Side-chain changes in a minibinder against archease

Target, the protein archease: KQTGSRTEGAVMAQKEGDVRDYNLTEEQKAIKANYPPVNRNYEYLDHTADVQLHTWGDTLEEAFEQCAMAISGYMIDTRTVEPLQTIEVETQEVSTFLFHFLDEWLYKSNADEFFIPWEVKVICIDQRHFQLQSIGWTEEFSLSNHPQGTEVKVITYSAMQVYNKENPEVFVIIDI

Starting minibinder, 87 residues: NLVSKILDLIENLDRETAEKIVERFLNYVDNIADSLSERELNFYRKALLRLAHILVERGFPEEWDKKQREIRKKVMRRRFEKRRAKR

Computed backbone of the complex, before any changes:
Amino acid sequence: KQTGSRTEGAVMAQKEGDVRDYNLTEEQKAIKANYPPVNRNYEYLDHTADVQLHTWGDTLEEAFEQCAMAISGYMIDTRTVEPLQTIEVETQEVSTFLFHFLDEWLYKSNADEFFIPWEVKVICIDQRHFQLQSIGWTEEFSLSNHPQGTEVKVITYSAMQVYNKENPEVFVIIDI
Amino acid sequence: NLVSKILDLIENLDRETAEKIVERFLNYVDNIADSLSERELNFYRKALLRLAHILVERGFPEEWDKKQREIRKKVMRRRFEKRRAKR
């Protein structure tokens, strides 16, 4: 399911998650308590044959985090993902932190170790050293735990828009 | 390395020459993708990301960016297949 932040079925869906919660460590339970996936700051917009992501936040870091979560939420229902493994991702490209940041997370989920993020946090955007550091609490993709199939997609650099203002916003086109 | 030098040429040479190099580079990657190792697939993925930046910033015809994306999808898909086969 790739509907992302919709809550129309929340009452029925909550029952299935209980079995898996028994296997979480105290650290994993604390992560879930601190980062509930209830309030997502992203939406999917129509764009002919592609999908446009629109994200926002109180900081640029939050807008970037929501982009990563929007991509993941398009491919799989992130409510089915548990924070089982912690992954750090560092991006060191000069001119387009967002483009490379999103592609690295896409790569982790779709072409490398298949880690699906439950939540992504952007720790630091260091423009002087051309670094973006992020951490993700993830679970390896499993058909028994996650609905049908991860689709491989790429991030489109053209038409990417980053508005670094009081309430930052990002627009990104993903190619299907 | 040779790929980095090729990308430097695409970024800095006159448009007509650079465009021919883009075409040859993309065709080359497309032709070898099925024979690349996992490490090489990741290497060419990153090279294609840099190419995407150059193509857009230098204003190359959109068709080259579209071809670059299709090849990157192929590279990503091939890497996925190799990783899944190991599990």
């Amino acid at each position: 399911k790739q509907t992302g932040s919709r809550t129309e079925g929340a009452v029925m869906a909550q029952k299935e998650g209980d079995v898996r919660d028994y296997n979480l460590t105290e650290e994993q339970k604390a992560i879930k308590a601190n980062y509930p996936p209830v309030n997502r700051n992203y939406e999917y917009l129509d764009h002919t044959a592609d999908v446009q992501l629109h994200t926002w936040g109180d900081t640029l870091e939050e807008a970037f985090e929501q982009c990563a979560m929007a991509i993941s939420g398009y491919m799989i229902d992130t409510r089915t993902v548990e924070p089982l493994q912690t992954i750090e991702v560092e991006t060191q490209e000069v001119s387009t932190f967002l483009f490379h940041f999103l592609d690295e997370w896409l790569y982790k989920s779709n072409a490398d170790e298949f880690f699906i993020p439950w939540e992504v946090k952007v720790i630091c955007i260091d423009q002087r050293h051309f670094q973006l550091q992020s951490i993700g609490w993830t679970e390896e993709f499993s058909l028994s735990n996650h609905p049908q199939g991860t689709e491989v997609k790429v991030i489109t650099y053209s038409a990417m828009q980053v508005y670094n203002k009081e309430n930052p916003e990002v627009f990104v086109i993903i190619d299907i | 390395n040779l790929v980095s030098k090729i990308l430097d040429l695409i970024e800095n040479l006159d448009r007509e020459t650079a465009e021919k190099i883009v075409e040859r580079f993309l065709n080359y990657v497309d032709n070898i993708a099925d024979s690349l190792s996992e490490r090489e697939l990741n290497f060419y993925r990153k090279a294609l990301l840099r190419l995407a930046h150059i193509l857009v910033e230098r204003g190359f015809p959109e068709e080259w960016d579209k071809k670059q994306r299709e090849i990157r999808k192929k590279v990503m898909r091939r890497r996925f297949e190799k990783r899944r086969a190991k599990r």

The site on the target has a helical part, where aromatic Phe99 and Tyr107 lie among acidic Asp103, Glu104 and Asp112. Strands contribute Val154, Thr156 and Asp175, and loops add Phe114 and Tyr157. The binder faces this surface mainly with its third and fourth helices.

All structures and outcomes here are model predictions, not experimental measurements. Each step changes the working design, the best binder so far, and is compared with it.

Step 1. Binder Val56, in helix 3, rests against target Tyr157 and Ser158. Would the V56L variant bind better or worse than the working design?

Result: Far worse, by prediction. The variant has no reliable bound pose, so new contacts are unknown. The longer leucine may not fit against this loop.

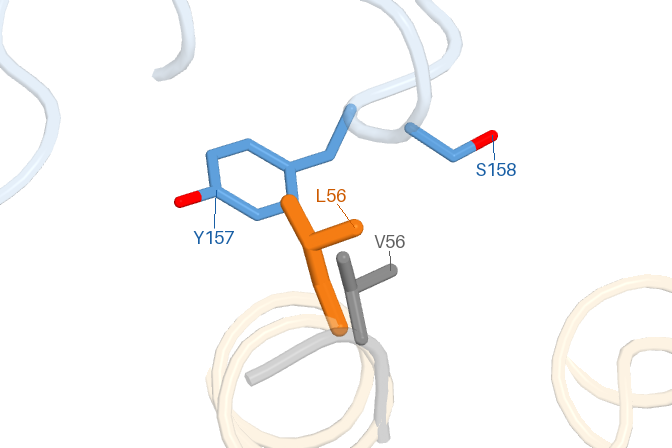
V56L overlaid on the earlier pose near target Tyr157 and Ser158, with the old side chain gray, the new one orange and target residues blue. Each close-up shows one of several predicted models, with close polar atoms joined by dashes; some don't hold up in repeat predictions, and the text doesn't count them.

Step 2. In helix 4, binder Arg79 hydrogen-bonds to target Tyr107 and the Ala111 backbone and forms a salt bridge with Asp112. Binder Phe80 touches target Phe114. Is R79Y+F80T worth making?

Result: Probably not; binding is predicted to fall sharply. The binder cannot be placed with confidence. Losing the charge at 79 is a plausible cause, but the pair does not separate the two changes.

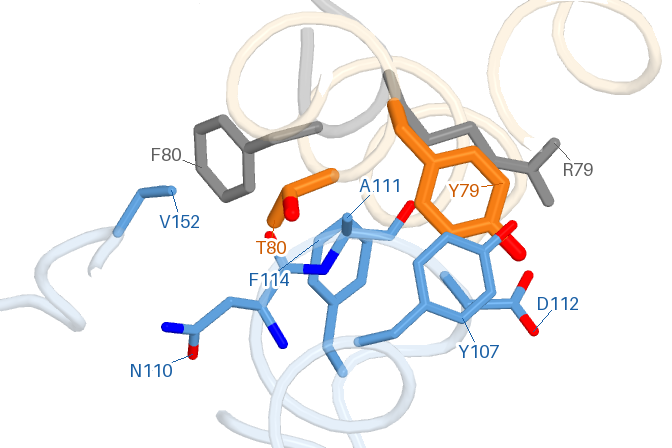
R79Y+F80T overlaid on the earlier pose, near target Tyr107, Ala111, Asp112 and Phe114.

Step 3. Binder His53, in helix 3, hydrogen-bonds to target Ser95 and lies against Tyr157, while binder Arg79 holds target Tyr107, Ala111 and Asp112. Is H53R+R79I enhancing, neutral or detrimental for affinity?

Result: Strongly detrimental in the model. No dependable pose emerges, and this step alone cannot assign the loss to either change.

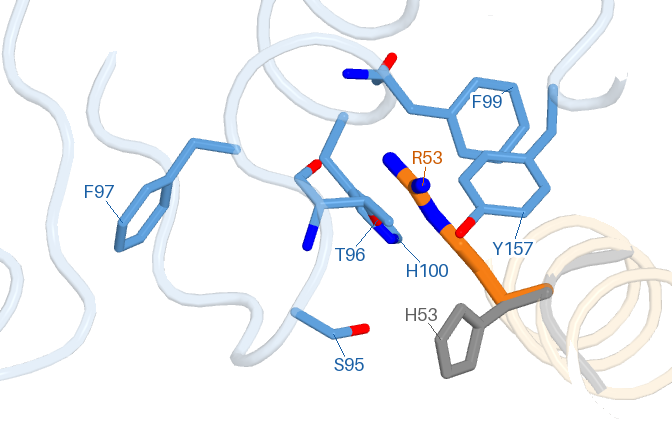
H53R overlaid on the earlier pose, near target Ser95, Thr96, Phe99 and Tyr157.

Step 4. Binder Arg83, in helix 4, pairs with the charge of target Asp112, hydrogen-bonds to its backbone and touches Phe114. What does R83Y do to binding?

Result: It greatly impairs predicted binding and leaves the pose uncertain. A rigid, neutral ring probably cannot replace arginine beside the aspartate.

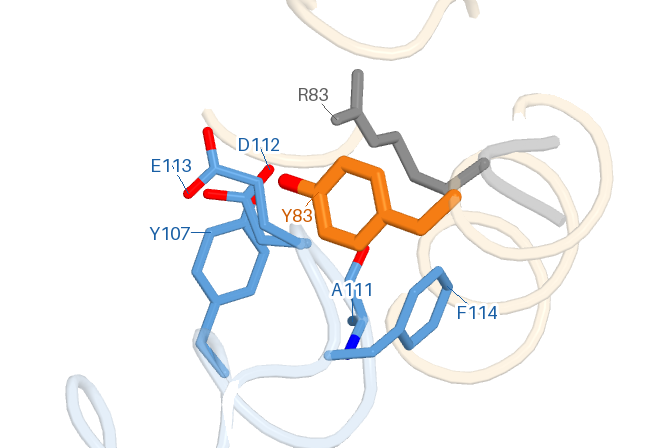
R83Y overlaid on the earlier pose, near target Asp112, Glu113 and Phe114.

Step 5. Binder Arg79 bonds to target Tyr107 and Ala111 and offsets the charge of Asp112. Would R79E bind better or worse than the working design?

Result: Worse, the model predicts. The new contacts are unresolved, but a glutamate here would likely repel target Asp112.

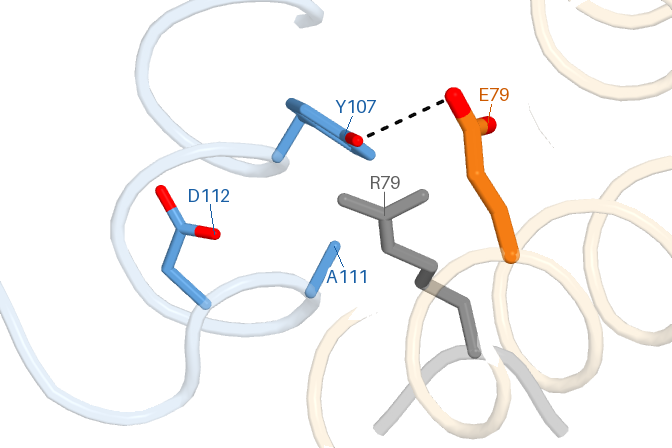
R79E with target Tyr107, Ala111 and Asp112.

Step 6. The ring of binder Phe80 leans on target Phe114. Is F80L worth making?

Result: Probably, yes. A gain in binding is predicted, and F80L enters the working design. Leucine still touches target Phe114, suggesting that an aromatic ring is unnecessary. Among other shifts, binder Arg72 gains contact with target Phe99, and binder Arg83 loses its salt bridge to target Asp112. A smaller residue may let the helix settle more easily.

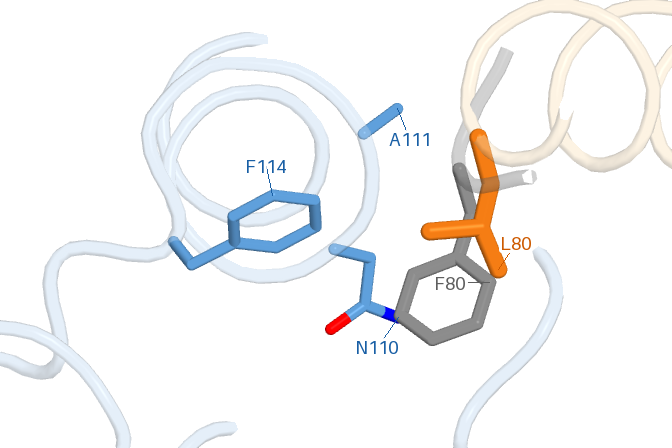
F80L with target Asn110, Ala111 and Phe114.

Step 7. Binder Arg79 still lies along target Tyr107 and Ala111, hydrogen-bonding to both and pairing with Asp112. Is R79I on its own enhancing, neutral or detrimental?

Result: Detrimental, with a large predicted loss. Isoleucine keeps the packing against target Tyr107 and Ala111 but gives up the hydrogen bonds and salt bridge. Nonpolar contact alone seems insufficient here.

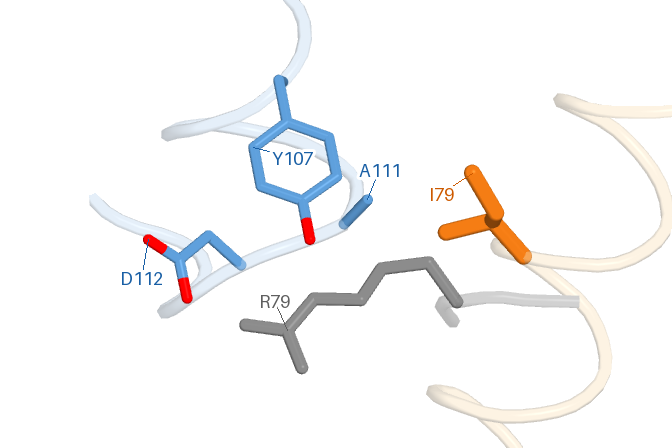
R79I with target Tyr107, Ala111 and Asp112.

Step 8. Binder Arg69, in helix 4, touches target Thr156 and forms a salt bridge with Asp175. Binder Arg79 engages target Tyr107, Ala111 and Asp112. What does R69I+R79K do to binding?

Result: It enhances predicted binding, and both changes are carried forward. Binder Lys79 preserves all of the arginine's interactions, consistent with a need for a positive hydrogen-bond donor. Binder Ile69 stays on target Thr156 without the salt bridge. The contacts do not explain the gain, and neither change can take sole credit.

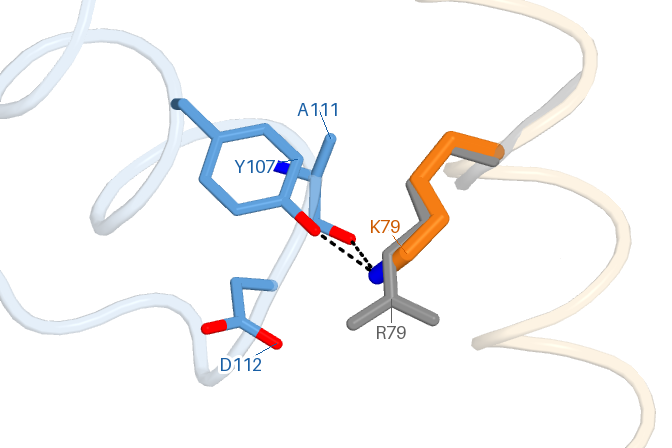
R79K with target Tyr107, Ala111 and Asp112.

Step 9. Binder Glu57, in helix 3, hydrogen-bonds to target Tyr157. Would E57N bind better or worse than the working design?

Result: Worse, as computed. Asparagine only grazes target Tyr157, probably because it is too short to keep the hydrogen bond.

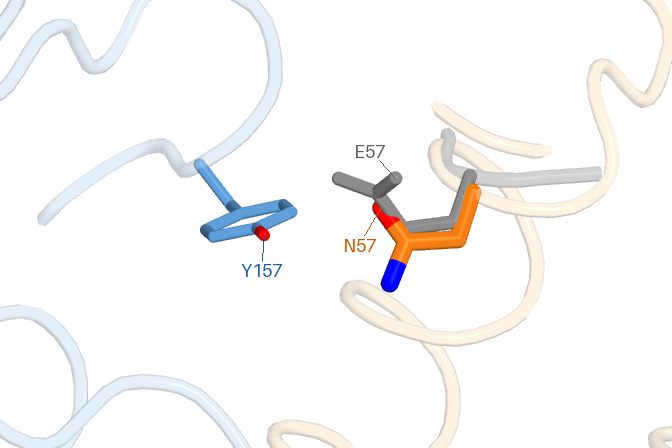
E57N with target Tyr157.

Step 10. Binder Leu49, in helix 3, nestles against target Phe99, His100 and Asp103. Binder Arg83 bonds to the backbone of target Asp112 and touches Phe114. Is L49R+R83Y worth making?

Result: Probably not; a steep fall in binding is expected, with no trustworthy pose. R83Y fares badly alone in step 4, so the share due to L49R is unclear.

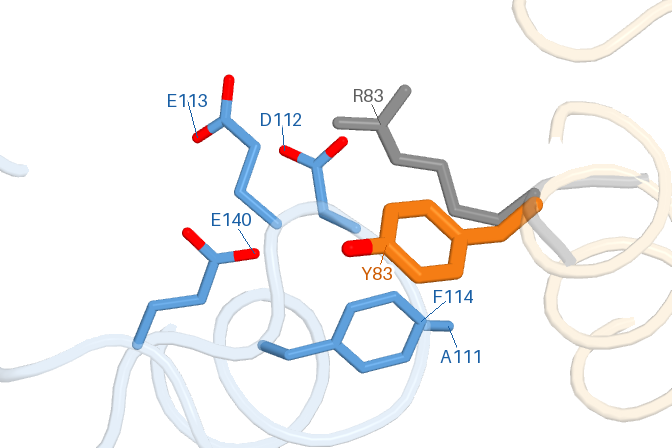
R83Y overlaid on the earlier pose, near target Asp112, Phe114 and Glu140.

Step 11. Binder Leu49 occupies the patch formed by target Phe99, His100 and Asp103. Is L49V enhancing, neutral or detrimental?

Result: Highly detrimental to modelled affinity. Valine reaches the same residues, but binder His53 shifts its packing from target Thr96 to Ser95, and binder Arg72 loses target Phe99. The shorter, beta-branched side chain may fill the space poorly and unsettle its neighbors.

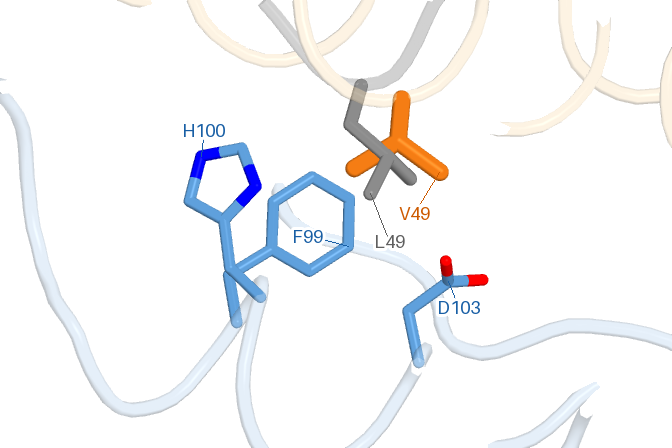
L49V with target Phe99, His100 and Asp103.

Step 12. Binder Ala52, in helix 3, touches target Phe99. Binder Lys73, in helix 4, runs along target Lys153 and Val154 and pairs with Asp175. What does A52L+K73R do to binding?

Result: It severely impairs predicted binding, and the pose becomes unreliable. Leucine may crowd target Phe99, or arginine may fit poorly despite keeping the charge; neither is tested alone.

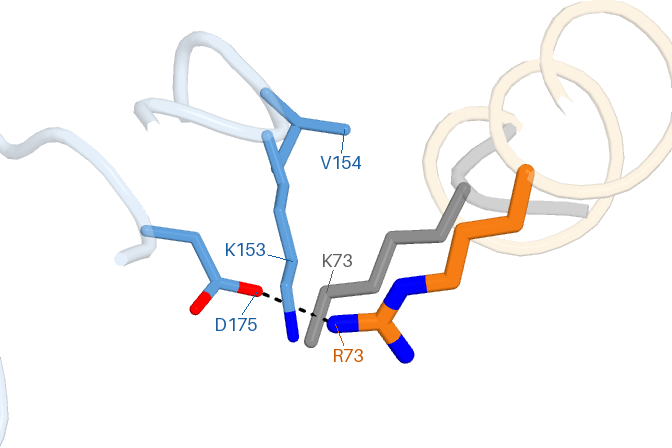
K73R with target Lys153, Val154 and Asp175.

Step 13. Binder Arg72, in helix 4, forms a salt bridge with target Asp103, hydrogen-bonds to the Ile155 backbone and touches Phe99 and Val154. Binder Leu49 meets target Phe99, His100 and Asp103. Would L49R+R72H bind better or worse?

Result: Far worse, according to the model, which finds no convincing placement. Burying a charge at 49 and shortening the reach at 72 could each contribute.

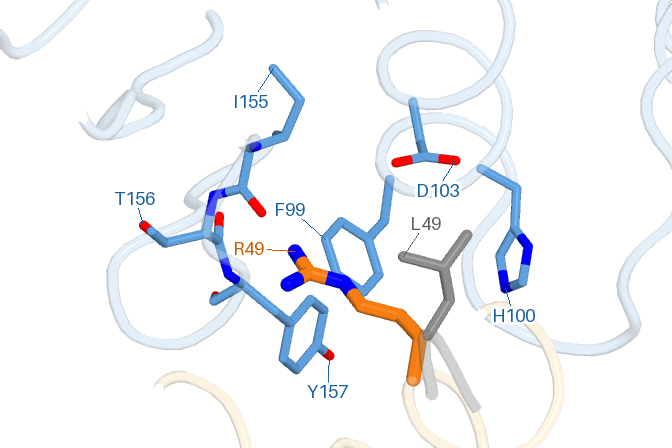
L49R overlaid on the earlier pose, near target Phe99, His100, Asp103 and Ile155.

Step 14. Binder Lys79 bonds to target Tyr107, Ala111 and Asp112, and binder Arg83 meets target Phe114 and the Asp112 backbone. Is K79I+R83Y worth making?

Result: Probably not; predicted binding drops greatly. Isoleucine retains only target Tyr107, and the new tyrosine only target Phe114. Neither engages Asp112, which likely matters and fits the losses from isoleucine at 79 and tyrosine at 83 separately.

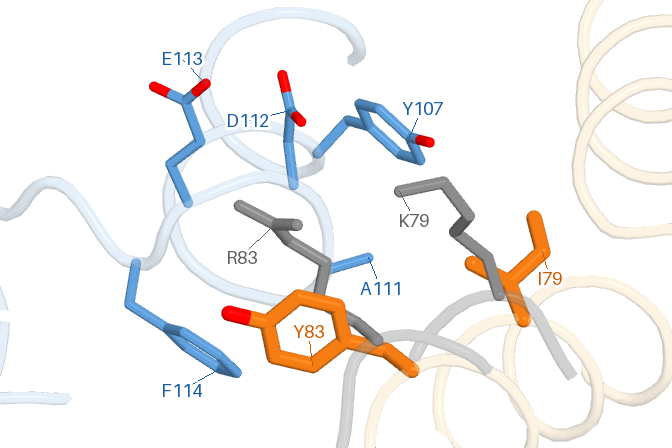
K79I+R83Y with target Tyr107, Ala111, Asp112 and Phe114.

Step 15. Binder Arg72 spans from target Phe99 and Asp103 in the helix to Val154 and Ile155 in the strand. Is R72M enhancing, neutral or detrimental?

Result: Detrimental, by a wide computed margin. Methionine keeps only the contact with target Val154, and binder Lys79 also loses its bonds to target Ala111 and Asp112. A long side chain apparently cannot substitute for arginine's charge and hydrogen bonding.

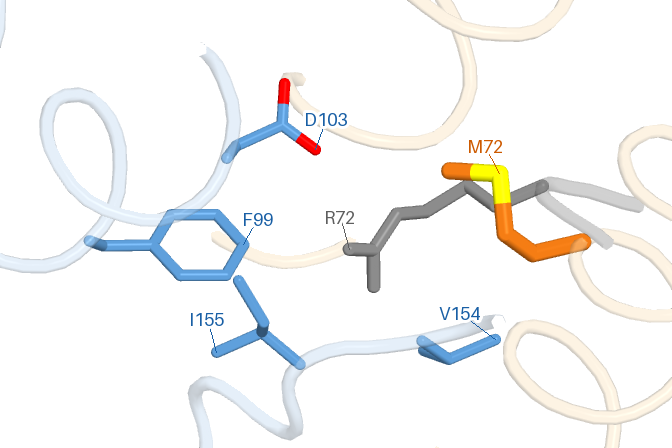
R72M with target Phe99, Asp103, Val154 and Ile155.

Step 16. Binder Leu80 sits against target Phe114. What does L80S do to binding?

Result: It enhances predicted binding and joins the working design. Serine hydrogen-bonds to the backbone of target Asn110 and touches Ala111. Binder Arg84 now covers target Phe114, and binder Arg83 regains its salt bridge to target Asp112. A small polar residue may suit this spot by reaching the backbone while leaving room for its neighbors.

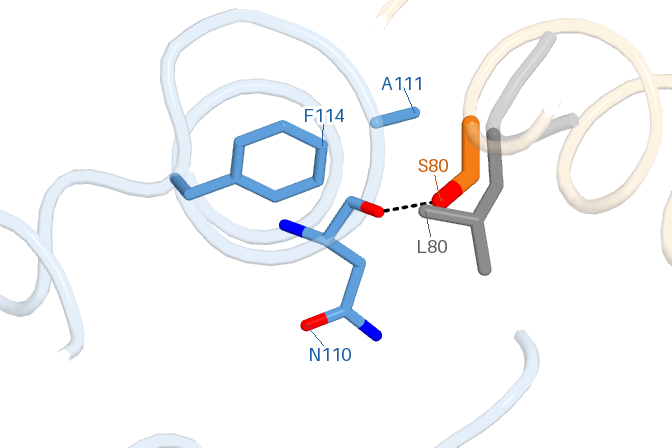
L80S with target Asn110, Ala111 and Phe114.

The best design overall carries R69I+R79K+F80S relative to the start. It is predicted to bind far better than the start, and its interface is modelled with confidence.

Its sequence: NLVSKILDLIENLDRETAEKIVERFLNYVDNIADSLSERELNFYRKALLRLAHILVERGFPEEWDKKQIEIRKKVMRRKSEKRRAKR

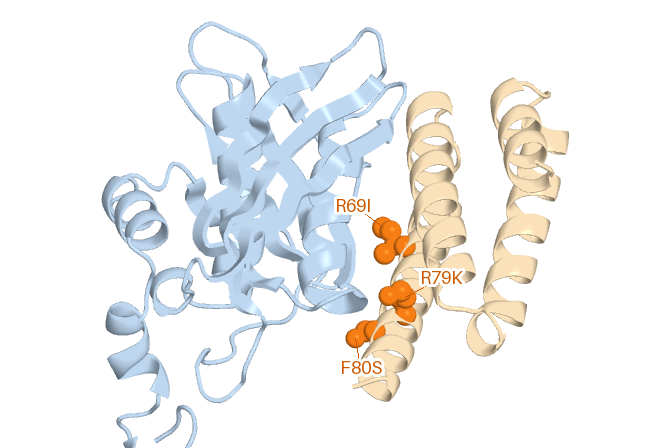
The whole final complex, with the target pale blue, the binder pale orange and side chains that differ from the start as orange spheres.

On binder helix 3, the predictions favor a close nonpolar fit: Leu49 and Ala52 against target Phe99, and Val56 against target Tyr157 and Ser158. Binder His53 and Glu57 add hydrogen bonds to target Ser95 and Tyr157, respectively. Even modest changes, such as valine at 49, leucine at 56 or asparagine at 57, are disfavored.

On helix 4, they favor positive hydrogen-bond donors facing the target's acids: binder Arg72 at target Asp103, binder Lys73 at target Asp175, and binder Lys79 and Arg83 at target Asp112. At position 80, serine ranks above leucine, and leucine above phenylalanine. Position 69 accepts isoleucine alongside Lys79, though positions 52, 53, 69 and 73 are changed only in pairs, so their needs are less certain. Above all, the predictions advise against trading the charged side chains at 72, 79 and 83 for nonpolar or aromatic ones, or placing an acid at 79.